# Mutating a helical minibinder against a carboxymuconolactone decarboxylase-like protein

The target is a carboxymuconolactone decarboxylase-like domain-containing protein from Bacilli: MSARFNLMKENAEVYATLGKLDTLGRESSIPKDLQELIKIYASSLNHCAFCIDMHTKEALENGETVQRVMGVNAWREAPFYTDKERVVLELVEEVTFIHQHGVSDAVYSELEKHYGEKEIGELYLLITTINAYNRLGVMSRLQPKVDK

The starting binder has 93 residues: NERIRELEKELEDDQEALPLWQALYGKAVVEYKVKKKAAEGAGGEEGERLMAEAEIFRKADVLEAARSIKFLAKTIADLKEDIAEEKEKAANQ

The binder's first helix lies against target N6 through A16. Its second runs along the helical stretch from target G19 to E27 and also reaches target M8, F50 and the loop lysines K145 and K148.

All structures and changes in binding here are computed, not measured. Each variant is built on and compared with the template, the best design up to that point. Residues belong to the binder unless labelled as the target's.

## 1. D14N and E64G

D14 hydrogen-bonds to target N6. E64 packs against target G19 and hydrogen-bonds to target T23, but lies near the like-charged target D22. Relative to the starting design, predicted binding improves, and this variant becomes the template.

N14 and G64 only graze the target, and R67 loses its hydrogen bond to target T23. Relief of repulsion from target D22 may outweigh these losses, although neither mutation is tested alone.

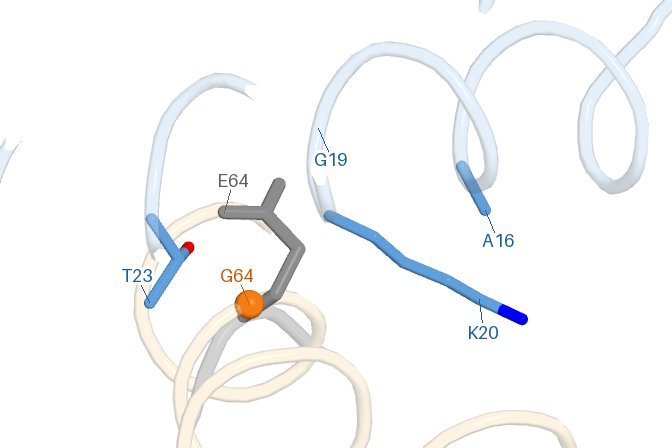
E64G beside target A16, G19, K20 and T23, with the old side chain gray, the new one orange and target residues blue. Each close-up shows one of several predicted models, with close polar atoms joined by dashes; only those that persist from model to model count as bonds in the text.

## 2. A17L and D61R

A17 sits against target M8 and K9, while D61 forms a salt bridge with target K20. The pair is notable for sharply impairing predicted binding.

No reliable bound arrangement emerges. Leucine may be too large for the space at 17, and arginine would confront target K20 with a like charge.

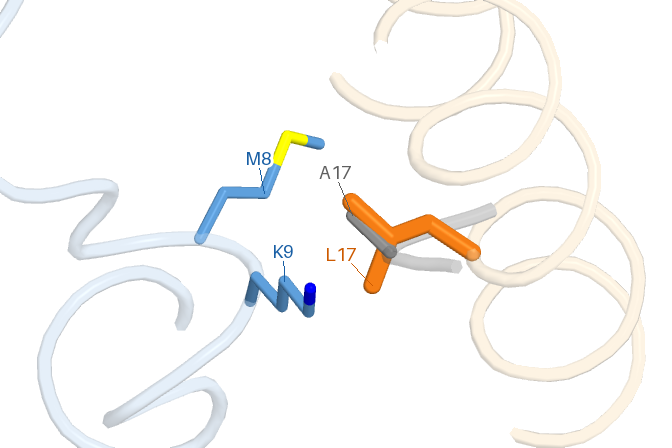
A17L with target M8 and K9.

## 3. L24M and R67E

L24 contacts target A12 and E13, and R67 rests against target R26 despite their shared charge. Neither the template nor the variant is clearly the better predicted binder, so the template stays.

M24 retains contact with target A12. E67 forms a salt bridge with target R26, while E81 loses one with target K148. These changes may offset each other.

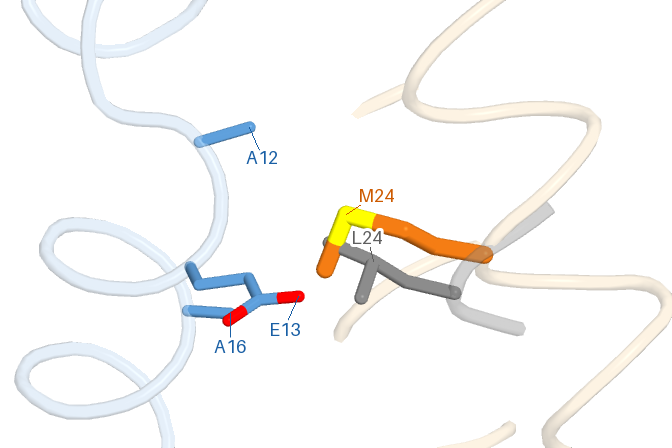
L24M with target A12, E13 and A16.

## 4. A60Q and D61L

A60 fits against target K20 and L24, next to the salt bridge from D61 to target K20. Following these mutations, the modelled complex is far less stable.

Both new side chains touch target K20, but the salt bridge and position 60's contact with target L24 disappear. Lost charge pairing and crowding at 60 probably outweigh a restored hydrogen bond from R67 to target T23.

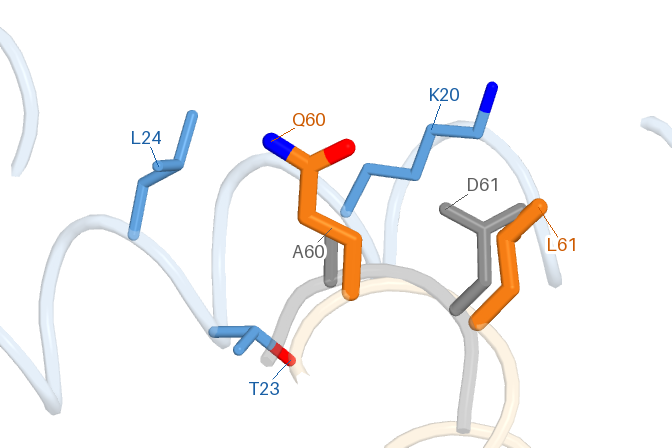
A60Q and D61L with target K20, T23 and L24.

## 5. W21Y and D61Y

W21 covers target M8, A12, Y15 and A16 and hydrogen-bonds to the backbone of target M8. D61 pairs with target K20. The double tyrosine substitution is a loss for predicted binding.

Y21 bonds to the backbone of target A12 instead and loses target Y15, while Y61 touches target K20 without balancing its charge. Either change could be responsible, and a new salt bridge from R67 to target E27 does not appear to compensate.

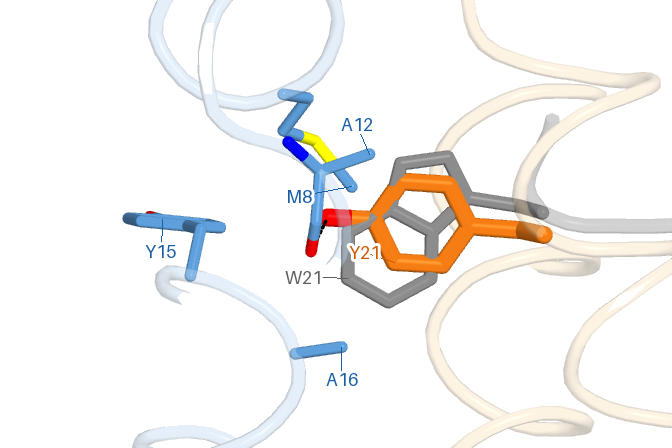
W21Y with target M8, A12, Y15 and A16.

## 6. N14S and F71I

N14 is at the fringe of the interface near target N6, whereas F71 packs against target M8 and F50. Benchmarked against the template, the variant ranks lower for predicted binding.

S14 remains peripheral, but I71 makes no lasting target contact. The shorter, branched side chain probably cannot reach the hydrophobic surface that the ring covers.

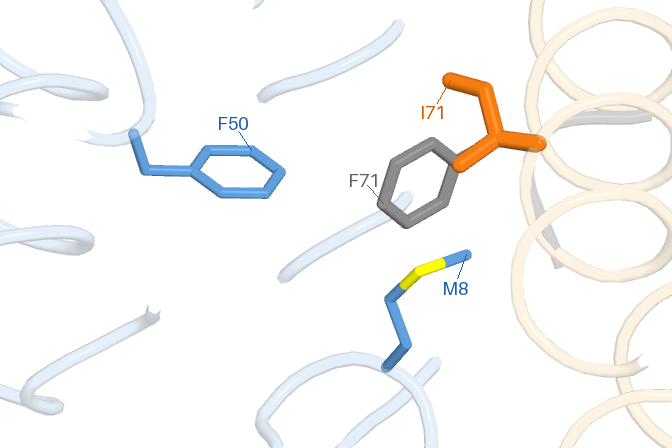
F71I with target M8 and F50.

## 7. A17F and A60V

The two alanines face the target from different helices, A17 at target M8 and K9, and A60 at target K20 and L24. Relative to the template, predicted binding deteriorates severely.

The model cannot place this binder with confidence. Extra bulk at one or both positions plausibly keeps the helices from seating.

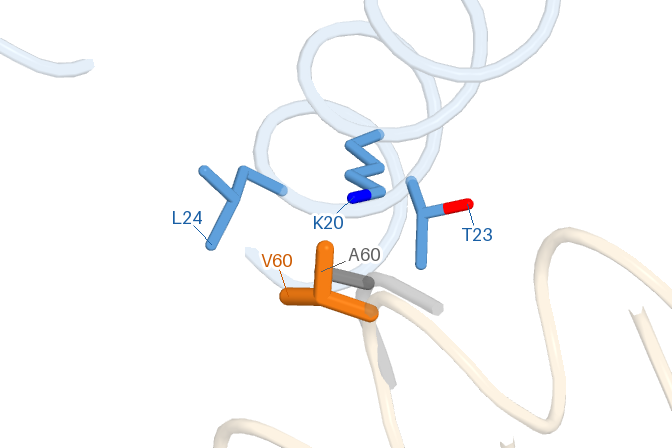
A60V with target K20, T23 and L24.

## 8. E16Q and L72P

E16 forms a salt bridge with target K9, and L72 contacts target M8. This combination merits attention because it greatly weakens predicted binding.

Q16 trades the salt bridge for a hydrogen bond, and P72 still touches target M8. The contacts alone hardly explain so large a drop, but proline lacks a backbone amide hydrogen and may distort the second helix.

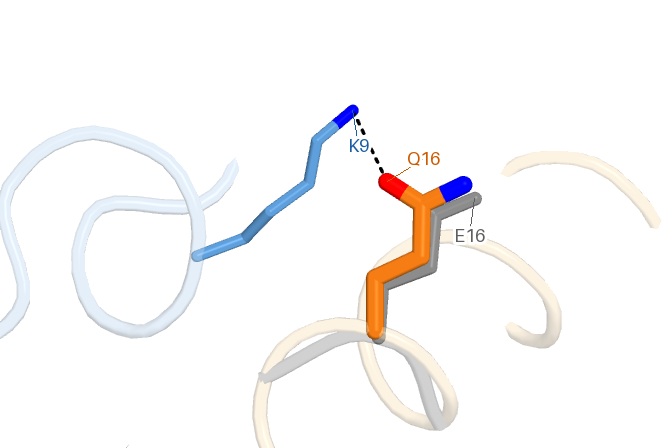
E16Q with target K9.

## 9. A17E and G64N

A17 lies against target M8 and K9, and G64 only brushes target T23. Of the two designs, the template is by far the better predicted binder.

N64 adds hydrogen bonds to target T23 and the backbone of target A16, and packs against target G19 and K20. However, E17 keeps only target M8, and D13 loses its packing on target N6 and K9. A larger residue at 17 may displace the first helix.

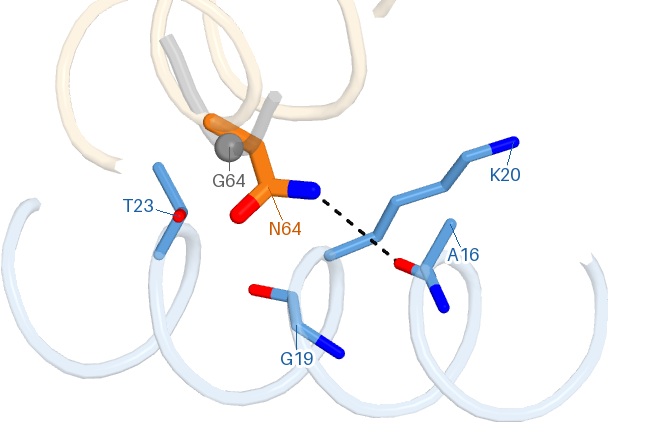
G64N with target A16, G19, K20 and T23.

## 10. W21V and D78S

W21 spans target M8, A12, Y15 and A16, while D78 rests against target K145. With these mutations, the complex is predicted to be much less stable.

S78 hydrogen-bonds to target K145, and E81 switches its salt bridge from target K148 to K145. V21 has no persistent target contact, so the likeliest cause is an uncovered hydrophobic patch.

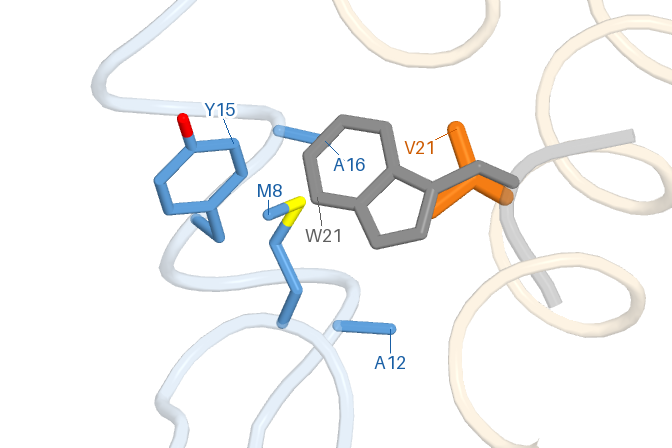
W21V with target M8, A12, Y15 and A16.

## 11. L20K and W21F

L20 contacts target K9 and A12, beside the patch where W21 packs and bonds to the backbone of target M8. The pair is a gain for predicted binding and is carried into the template.

F21 loses the hydrogen bond but covers the same four target residues, suggesting that aromatic packing is what matters there. Binder K20 keeps contact with target A12 and bonds to the backbone of target K9. Elsewhere, L63 gains target T23 and E27, and E81 pairs with target K145, although E16 loses its salt bridge. The two mutations' contributions cannot be separated.

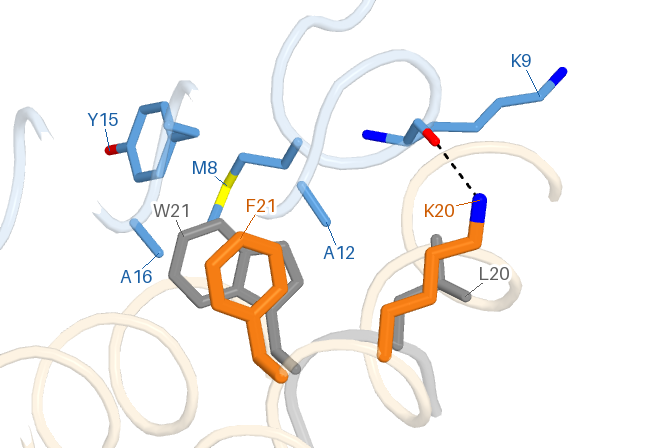
W21F and L20K with target M8, K9, A12, Y15 and A16.

## 12. K9E and D61G

Binder K9 lies close to the like-charged target K9, and D61 pairs with target K20. Against the new template, this variant ranks lower for computed binding.

E9 finds no stable partner, and G61 scarcely reaches target K20. Losing that salt bridge probably costs more than removing the repulsion saves.

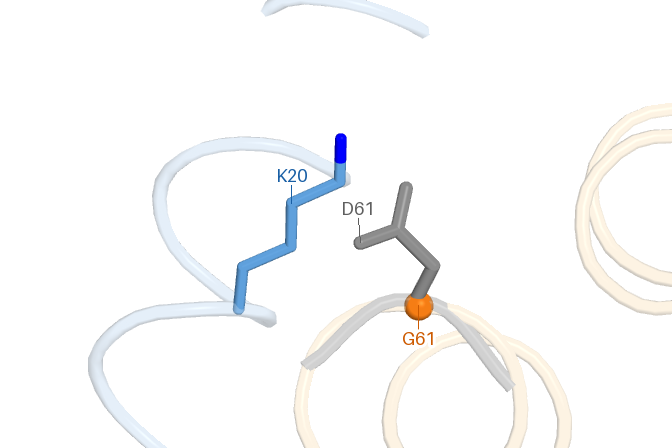
D61G with target K20.

## 13. A60V and D61Q

A60 packs against target K20 and L24, and D61 supplies the counter-charge to target K20. Compared with the template, predicted binding falls steeply.

V60 keeps both contacts and Q61 hydrogen-bonds to target K20, but the salt bridge is gone and L63 loses target T23 and E27. Valine may shift the helix, and a neutral amide seems a poor substitute for the carboxylate.

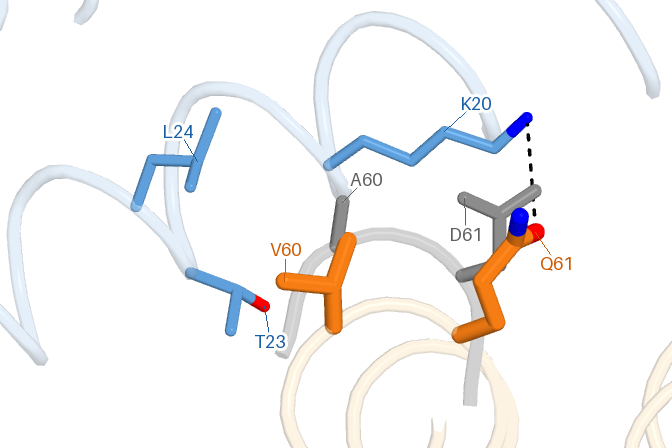
A60V and D61Q with target K20, T23 and L24.

## 14. D61G and E81R

D61 and E81 form salt bridges with target K20 and K145, respectively. Changing both is informative because it impairs predicted binding.

G61 nearly loses contact, and R81 brings a positive charge close to target K145. Every variant replacing D61 fares worse, which points to that salt bridge, although each also carries a second mutation.

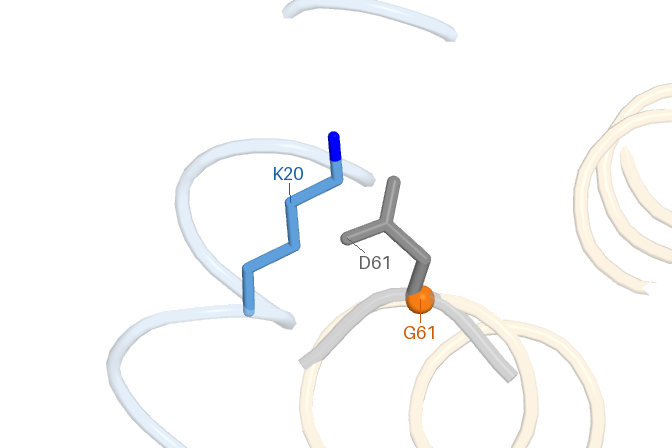
D61G with target K20.

## 15. R58I and L72I

R58 has no sustained contact with the target, while L72 packs against target M8. Between template and variant, the better predicted binder is the template.

I58 stays off the interface, I72 still touches target M8, and L63 loses target E27. These small changes leave the result largely unexplained, though isoleucine's lower helix propensity at 72 may contribute.

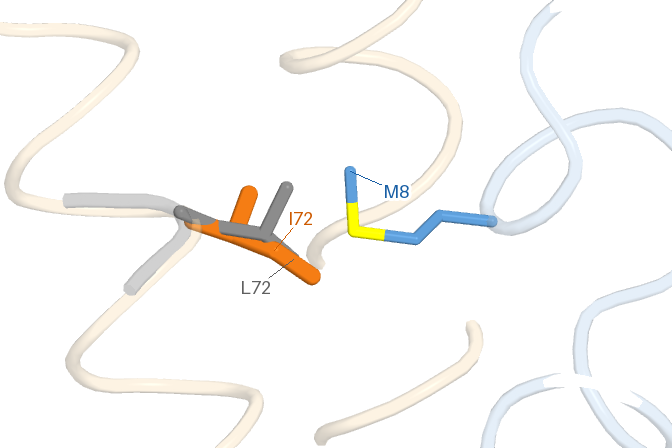
L72I with target M8.

## 16. E6K and R67M

E6 touches target S2, and R67 lies against the like-charged target R26. Following these mutations, the modelled complex is about equally stable, and the template is retained.

K6 still touches target S2, M67 packs against target T23 and R26, and K59 gains a backbone hydrogen bond to target T23. Together with variant 3, this suggests that charge at 67 matters little.

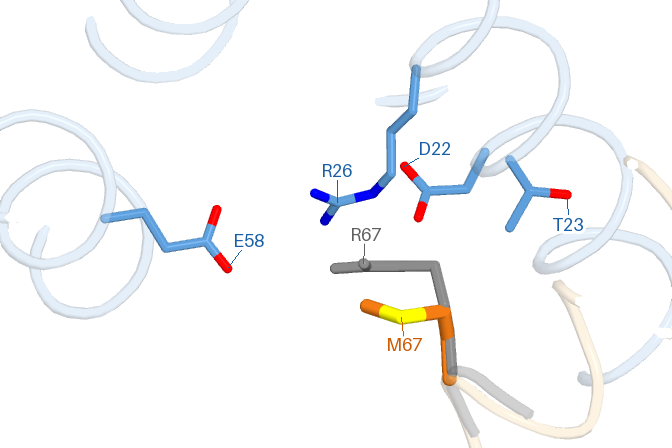
R67M with target D22, T23, R26 and E58.

## 17. L24F, I56T and K59I

Binder L24 now only skims target A12, E13 and A16. I56 lightly touches target L24, and K59 packs against target E27. The three mutations together are a gain for predicted binding and are kept.

F24 packs against all three target residues that leucine skimmed, while T56 remains marginal. I59 contacts target T23, L24 and E27 and makes a backbone hydrogen bond to target T23. R67 also gains target T23, while L63 loses target T23 and E27. Fuller packing at 24 and 59 is a plausible cause, though no mutation is isolated.

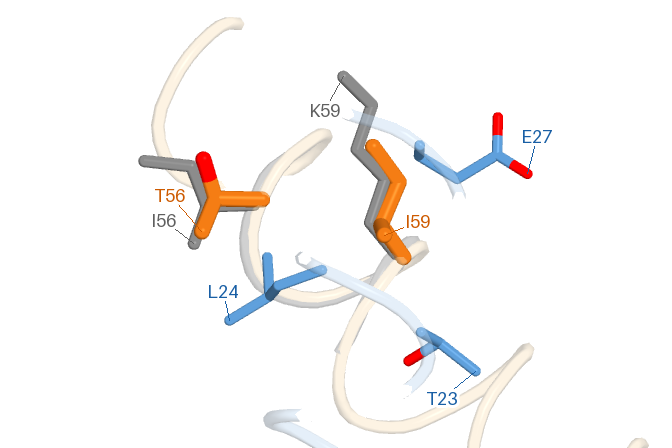
K59I and I56T with target T23, L24 and E27.

## Final design and interface preferences

Variant 17 is the best design overall, carrying D14N, L20K, W21F, L24F, I56T, K59I and E64G: NERIRELEKELEDNQEALPKFQAFYGKAVVEYKVKKKAAEGAGGEEGERLMAEAETFRIADVLGAARSIKFLAKTIADLKEDIAEEKEKAANQ

Its predicted binding is far better than that of the starting design, and its interface is modelled with confidence.

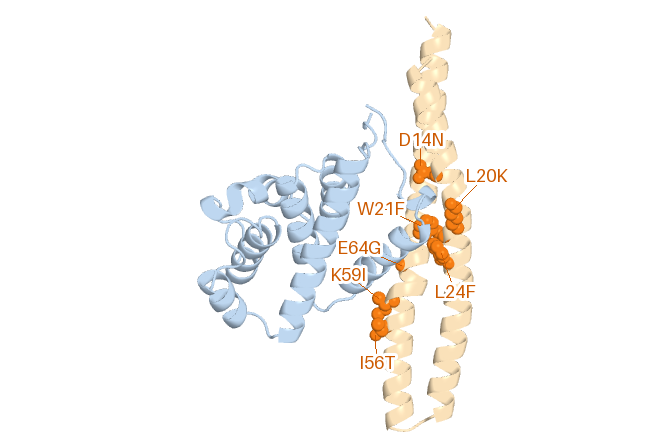
The final complex, with the target pale blue, the binder pale orange and side chains that differ from the start shown as orange spheres.

Because mutations are always combined, preferences at single positions are inferences. The predictions favor aromatic coverage of the target's hydrophobic surface: F21 over target M8, A12, Y15 and A16, F24 over target A12, E13 and A16, and F71 against target M8 and F50. Leucine at 72 and isoleucine at 59 extend this packing, and lysine at 20 can reach the backbone of target K9.

They also favor alanine at 17 and 60, and glycine at 64 near target D22. Acidic residues suit the target's lysines, most clearly D61 opposite target K20, with D13 and E16 facing target K9 and E81, D82 and E85 facing target K145 and K148. Position 67 appears tolerant.

The predictions disfavor larger side chains at 17 or 60, loss of the carboxylate at 61, branched aliphatic residues in place of the rings at 21 or 71, and proline within the second helix.